# A nanobody against a Verrucomicrobiales endonuclease

The target is an endonuclease from Verrucomicrobiales, possibly a single domain of the full protein. The binding site spans part of a helix and neighboring loops and strands. All structures and outcomes here are model predictions rather than experimental findings.

Target sequence: MLTPTDIAEYGERHVEKWLIEHGYRCYHHKQLHGSKDLEARSDENNLLIHVSASLEPRHAPDLTQTDHDSVCARAMMLGFDPWMAQVQVDRHGDLFGEIEWKKLK

Starting nanobody: QVQLVESGGGLVQAGGSLRLSCAASGSISGFNVMGWYRQAPGKQRELVATITSAGQTYYADSVKGRFTISRDNAKNTVYLQMNSLKPEDTAVYYCRHTQLSEDGFKDYWGQGTQVTVSS

Numbering runs sequentially along each chain, without an antibody scheme. The target's helix presents Trp18, Ile20, Glu21 and His22, its loops Tyr24 and Glu44, and its strands Trp83 and Trp101. Every mutation is in the binder, and each variant is compared with the reference, the best design so far, which is initially the starting nanobody.

## Around the target's helix

The first variant has threonine in place of Ser53 and phenylalanine in place of Tyr58, both in CDR2, and it underperforms in silico. Threonine keeps serine's hydrogen bond to target Glu44, and phenylalanine, like tyrosine, rests against target Ile20 and Glu21. These unchanged contacts do not explain the decline.

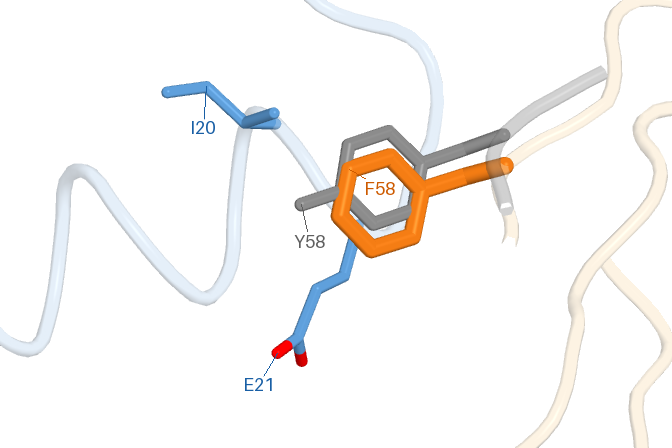
Phenylalanine in place of Tyr58 near target Ile20 and Glu21, with the old side chain gray, the new one orange and target residues blue. In every panel, a dashed line is a polar contact in that particular model; some don't hold up in repeat predictions, and the text doesn't count them.

Tyrosine in place of Thr52 in CDR2, with lysine in place of Arg96 in CDR3, is predicted to diminish binding sharply. The original threonine only grazes target His22 and Gly23, and the arginine target Trp18 and His22. The variant has no reliable docking arrangement to inspect. A large ring may crowd the helix end, but the lysine could also be responsible.

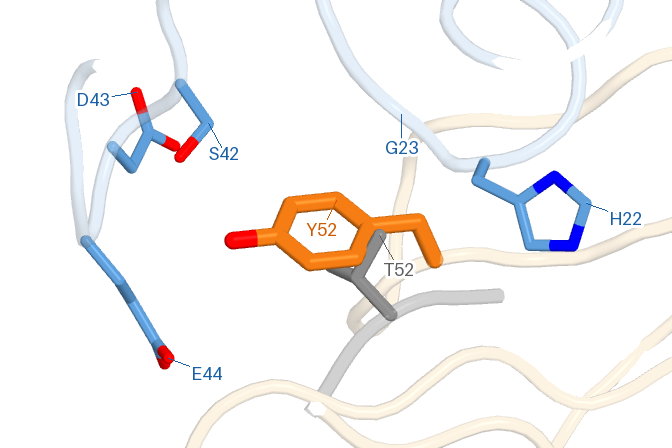
Tyrosine in place of Thr52 near target His22, Gly23 and Glu44.

Alanine in place of Thr98 in CDR3 is predicted to destabilize the complex severely. The threonine lies against target Trp18 and His22 and hydrogen-bonds to the histidine. With alanine, the binder cannot be placed confidently. This lone mutation suggests that threonine's compact shape and hydroxyl help anchor the interface.

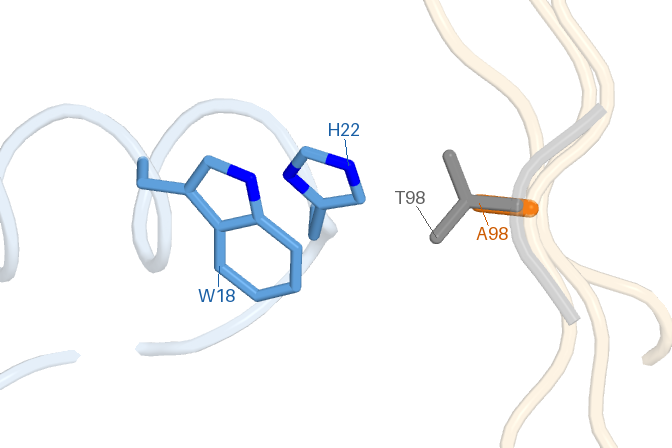
Alanine in place of Thr98 beside target Trp18 and His22.

With serine in place of both Thr52 and Tyr58, the next variant underperforms badly in silico. Its position on the target is uncertain. Removing the ring that covers target Ile20 and Glu21 is a plausible cause, although the smaller residue near target His22 may contribute.

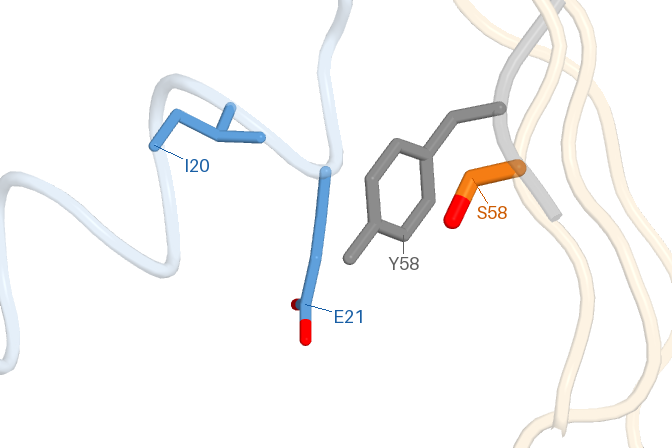
Serine in place of Tyr58 beside target Ile20 and Glu21.

Tyrosine in place of Phe31 in CDR1, combined with aspartate in place of Tyr58, is predicted to diminish binding. Tyr31 retains phenylalanine's contacts with target Tyr24 and Glu44, reaches target Asn45, and hydrogen-bonds to the backbone of target His22. Asp58, however, makes no lasting contact, and its negative charge may be unwelcome near target Glu21. Binder Thr50 also loses its hydrogen bond to that glutamate's backbone, while binder Phe105 trades target Trp83 for target Leu47.

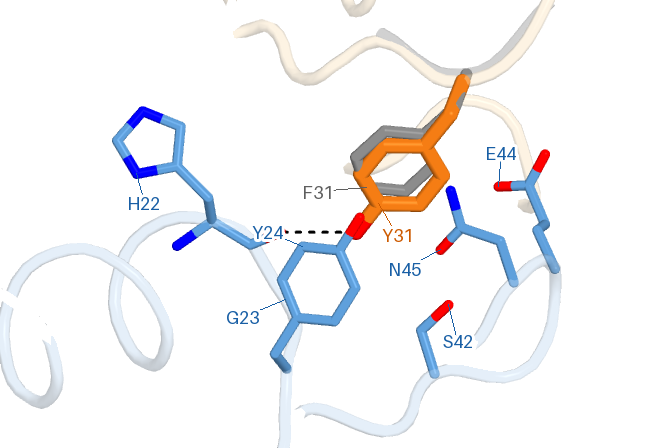
Tyrosine in place of Phe31 near target His22, Tyr24, Glu44 and Asn45.

Leucine in place of Val33 in CDR1 and glutamine in place of Thr52 are together predicted to destabilize the complex greatly. Both original residues sit by target His22, the valine packed against it, and the variant yields no trustworthy arrangement. Both replacements are longer, so crowding is one possible explanation.

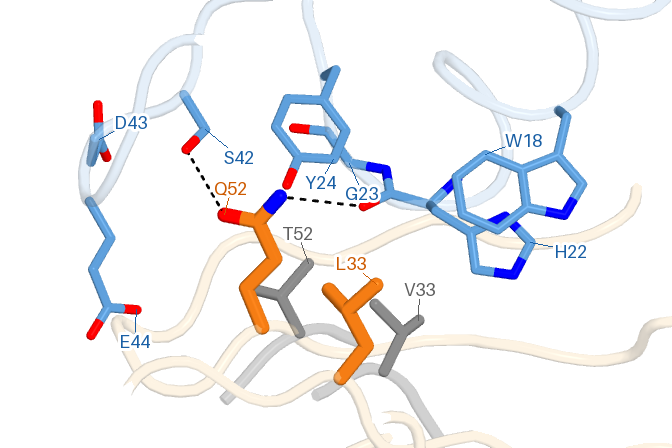
Glutamine in place of Thr52 and leucine in place of Val33 near target Trp18, His22 and Gly23.

A variant with leucine in place of both Tyr58 and CDR3's Gly104 underperforms in silico. Leu58 still meets target Ile20 and Glu21, while Leu104, like glycine, only brushes target Trp83 and Trp101. Framework Tyr37 gains a hydrogen bond to target Glu21, but binder Ser53 loses its bond to target Glu44 and binder Ala54 stops packing there. A shift of CDR2 may account for the cost.

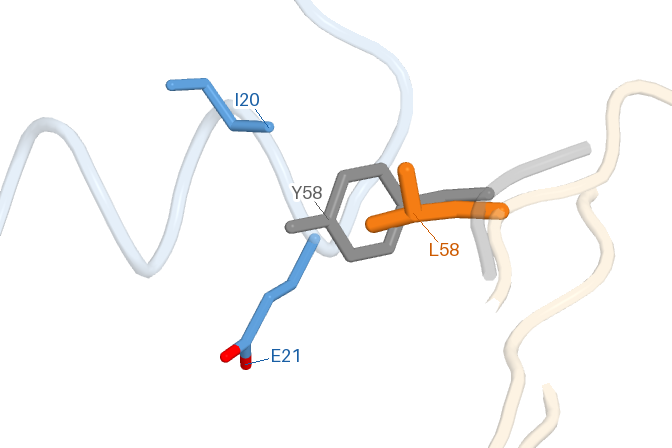
Leucine in place of Tyr58 beside target Ile20 and Glu21.

Histidine in place of Tyr58 leaves predicted binding about the same. It keeps the contact with target Glu21 but gives up target Ile20. A flat ring with a polar group may be what suits this position, though histidine is the only substitution tested here alone. The reference keeps its tyrosine.

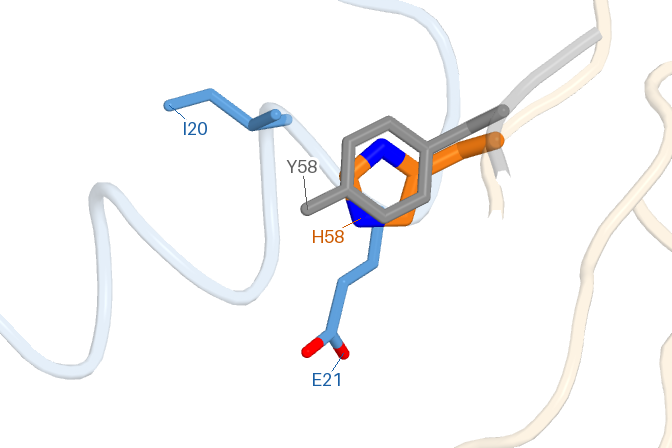
Histidine in place of Tyr58 beside target Ile20 and Glu21.

## The strands and neighboring contacts

Glycine in place of Leu100 in CDR3 is predicted to destabilize the complex. Leucine rests on target Trp83, whereas glycine makes no persistent contact. The mutation probably uncovers a hydrophobic surface and may also loosen the loop.

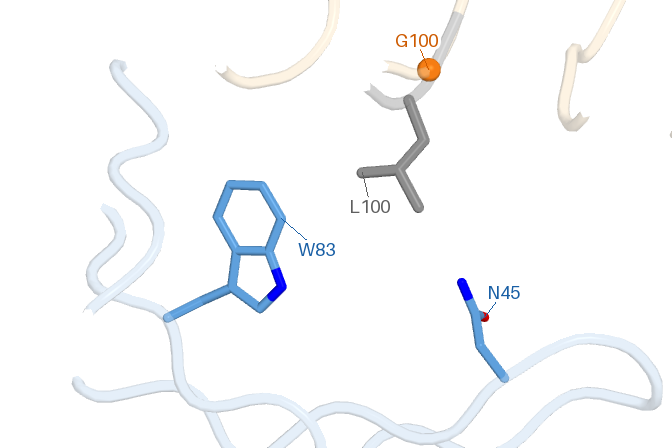
Glycine in place of Leu100 near target Asn45 and Trp83.

Glutamine in place of both Thr50 in CDR2 and Asp107 in CDR3 is predicted to diminish binding greatly. Thr50 hydrogen-bonds to the backbone of target Glu21, and Asp107 sits near the similarly charged target Glu98. Removing that charge could relieve repulsion, but the variant finds no dependable placement. Glutamine may be too long to replace the threonine's bond. The starting nanobody remains the reference.

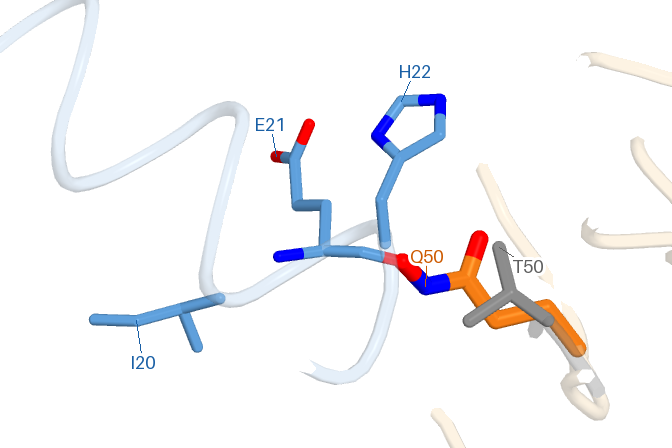
Glutamine in place of Thr50 near target Ile20, Glu21 and His22.

Threonine in place of Ser101 and valine in place of Phe105, both in CDR3, give a variant that outperforms in silico. Valine retains the contacts with target Trp18, Trp83 and Trp101. Threonine grazes target Trp83, as serine does, and now target Lys103 too. Nearby, binder Leu100 reaches target Leu47, and binder Glu102 forms a salt bridge with target Lys103, suggesting that the loop settles differently. Both mutations enter the reference, with neither credited alone.

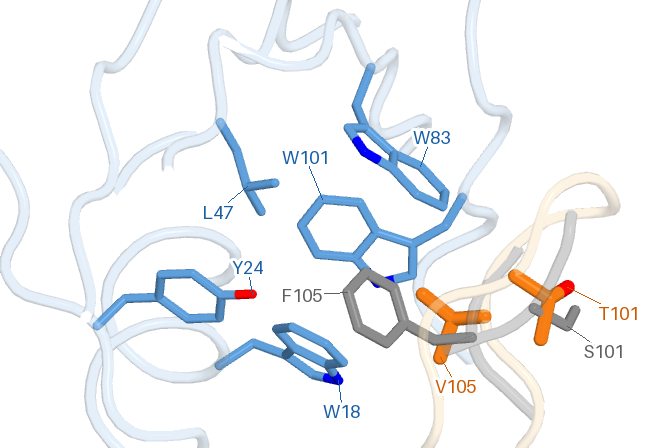
Valine in place of Phe105 and threonine in place of Ser101 near target Trp18, Trp83 and Trp101.

Tyrosine in place of Phe31, this time with threonine in place of Gly104, is predicted to boost binding. Tyr31 again adds a hydrogen bond to the backbone of target His22 and a contact with target Asn45. Where glycine makes only glancing contact, Thr104 hydrogen-bonds to the backbone of target Trp101. Binder Asp103 also pairs backbone to backbone with target Lys103. These bonds plausibly secure both sides of the site, and the pair is carried forward.

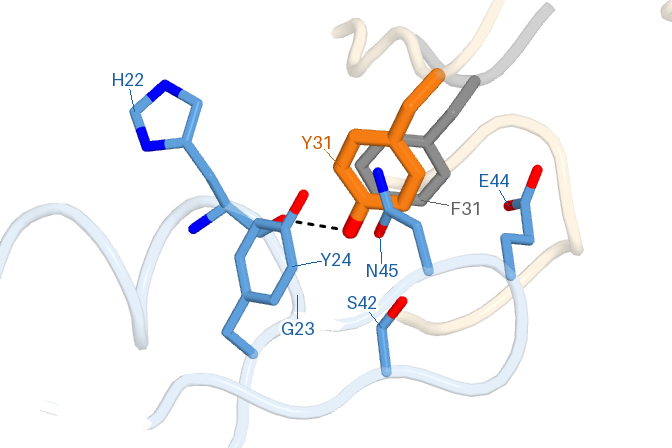
Tyrosine in place of Phe31 near target His22, Tyr24, Glu44 and Asn45.

## Across the CDR2 and CDR3 surfaces

With tyrosine in place of Thr98 and phenylalanine in place of Glu102, the variant underperforms by a wide margin in silico. No convincing complex emerges. Tyrosine may be too bulky for threonine's niche by target Trp18 and His22, and phenylalanine cannot form the salt bridge to target Lys103. Either could matter.

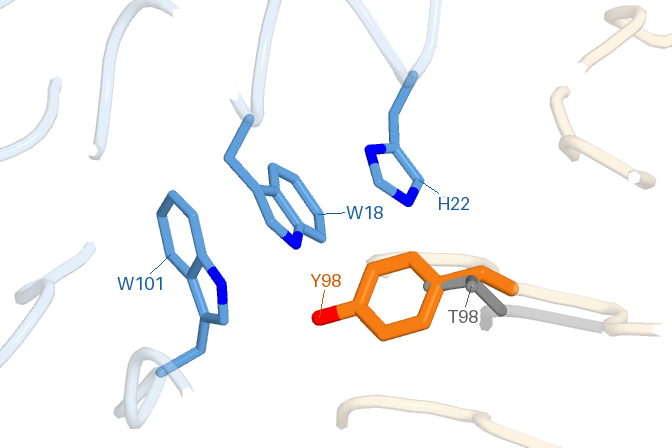
Tyrosine in place of Thr98 near target Trp18, His22 and Trp101.

Asparagine in place of Ser53, alongside serine in place of Leu100, is predicted to destabilize the complex severely. Serine's hydrogen bond to target Glu44 dwindles to a slight touch from asparagine, and binder Ala54 loses its packing and backbone bond there. Ser100 gives up target Leu47 and Trp83, echoing the glycine result, and binder Tyr31 leaves target Asn45. Disrupting two patches at once may explain the size of the drop.

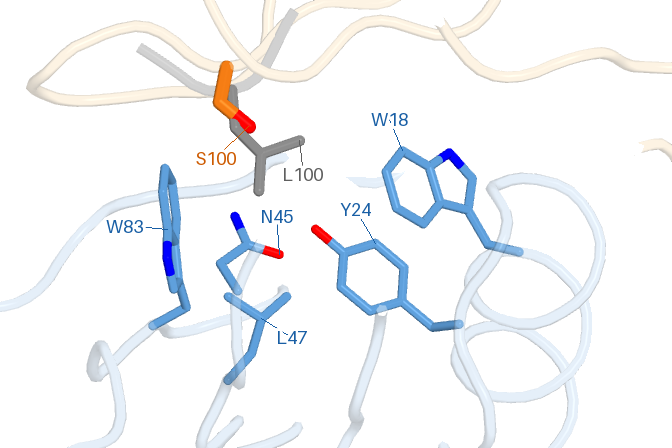
Serine in place of Leu100 near target Leu47 and Trp83.

Phenylalanine in place of Val105, restoring the original residue, is predicted to stabilize the complex. The ring keeps target Trp18, Trp83 and Trp101 and adds target Tyr24 and Leu47, apparently filling this hydrophobic pocket better. Binder Thr50 gains packing against target Glu21, although binder Tyr31 loses target Asn45 and binder Leu100 loses target Leu47. This variant becomes the reference, and it suggests that the earlier gain may have owed more to Thr101 than to valine.

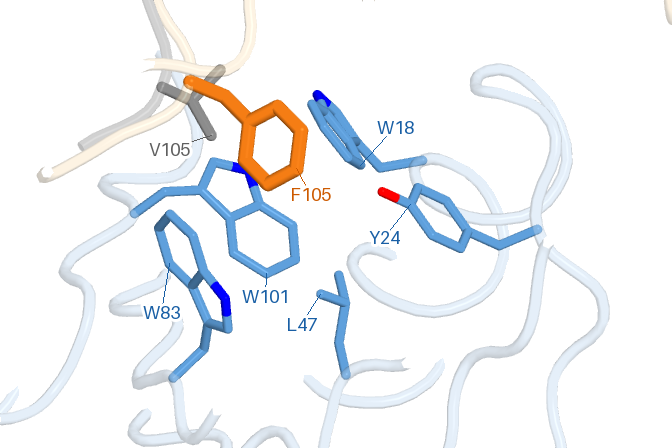
Phenylalanine in place of Val105 among target Trp18, Tyr24, Leu47, Trp83 and Trp101.

Leucine in place of Thr50 is predicted to diminish binding sharply. It still lies against target Glu21 but cannot make the hydrogen bond to its backbone, and binder Tyr58 loses target Ile20 and Glu21. As with glutamine, a longer side chain seems to fit poorly here. The reference keeps its threonine.

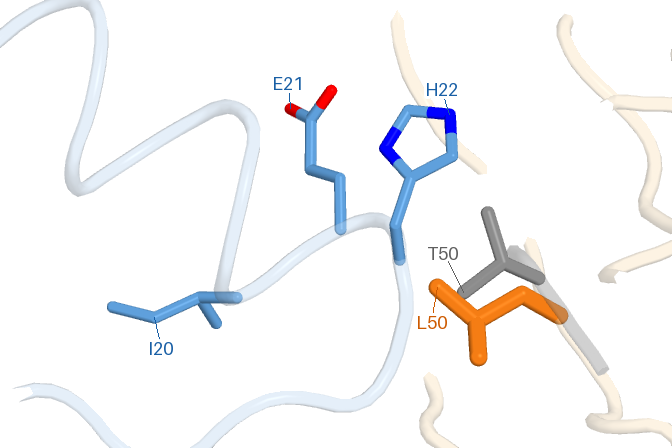
Leucine in place of Thr50 near target Ile20, Glu21 and His22.

## The whole interface

The best design has tyrosine in place of Phe31 and threonine in place of both Ser101 and Gly104. It far outperforms the starting nanobody in silico, with a confidently modelled interface.

Final nanobody: QVQLVESGGGLVQAGGSLRLSCAASGSISGYNVMGWYRQAPGKQRELVATITSAGQTYYADSVKGRFTISRDNAKNTVYLQMNSLKPEDTAVYYCRHTQLTEDTFKDYWGQGTQVTVSS

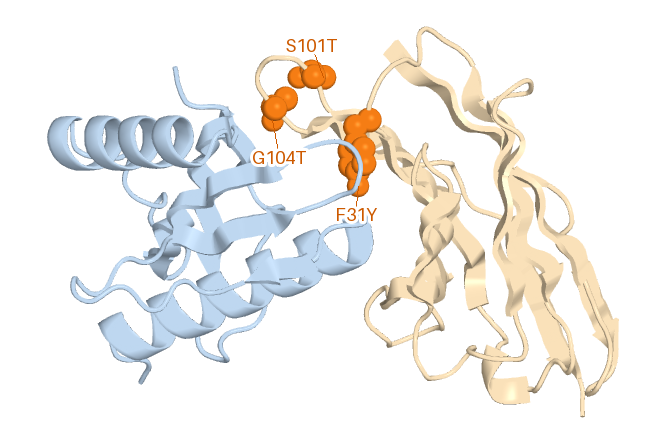
The final complex, with the target pale blue, the binder pale orange and side chains that differ from the start as orange spheres.

Along the target's helix, the predictions favor small hydrogen-bonding side chains: binder Thr50 at the backbone of Glu21 and binder Thr98 at His22. Beside them, binder position 58 appears to suit a polar ring, tyrosine or histidine. The target's tryptophan-rich patch favors hydrophobic partners, with binder Phe105 in the pocket and binder Leu100 on Trp83. Binder Tyr31 and Thr104 add hydrogen bonds to the target's backbone, though their benefit is seen only jointly, and that of binder Thr101 is never isolated.

The predictions argue against leucine at binder position 50, alanine at 98, and stripping away the leucine at 100. Paired mutations add weaker warnings against bulk at binder positions 33, 52 and 98, and against a small or acidic residue at 58.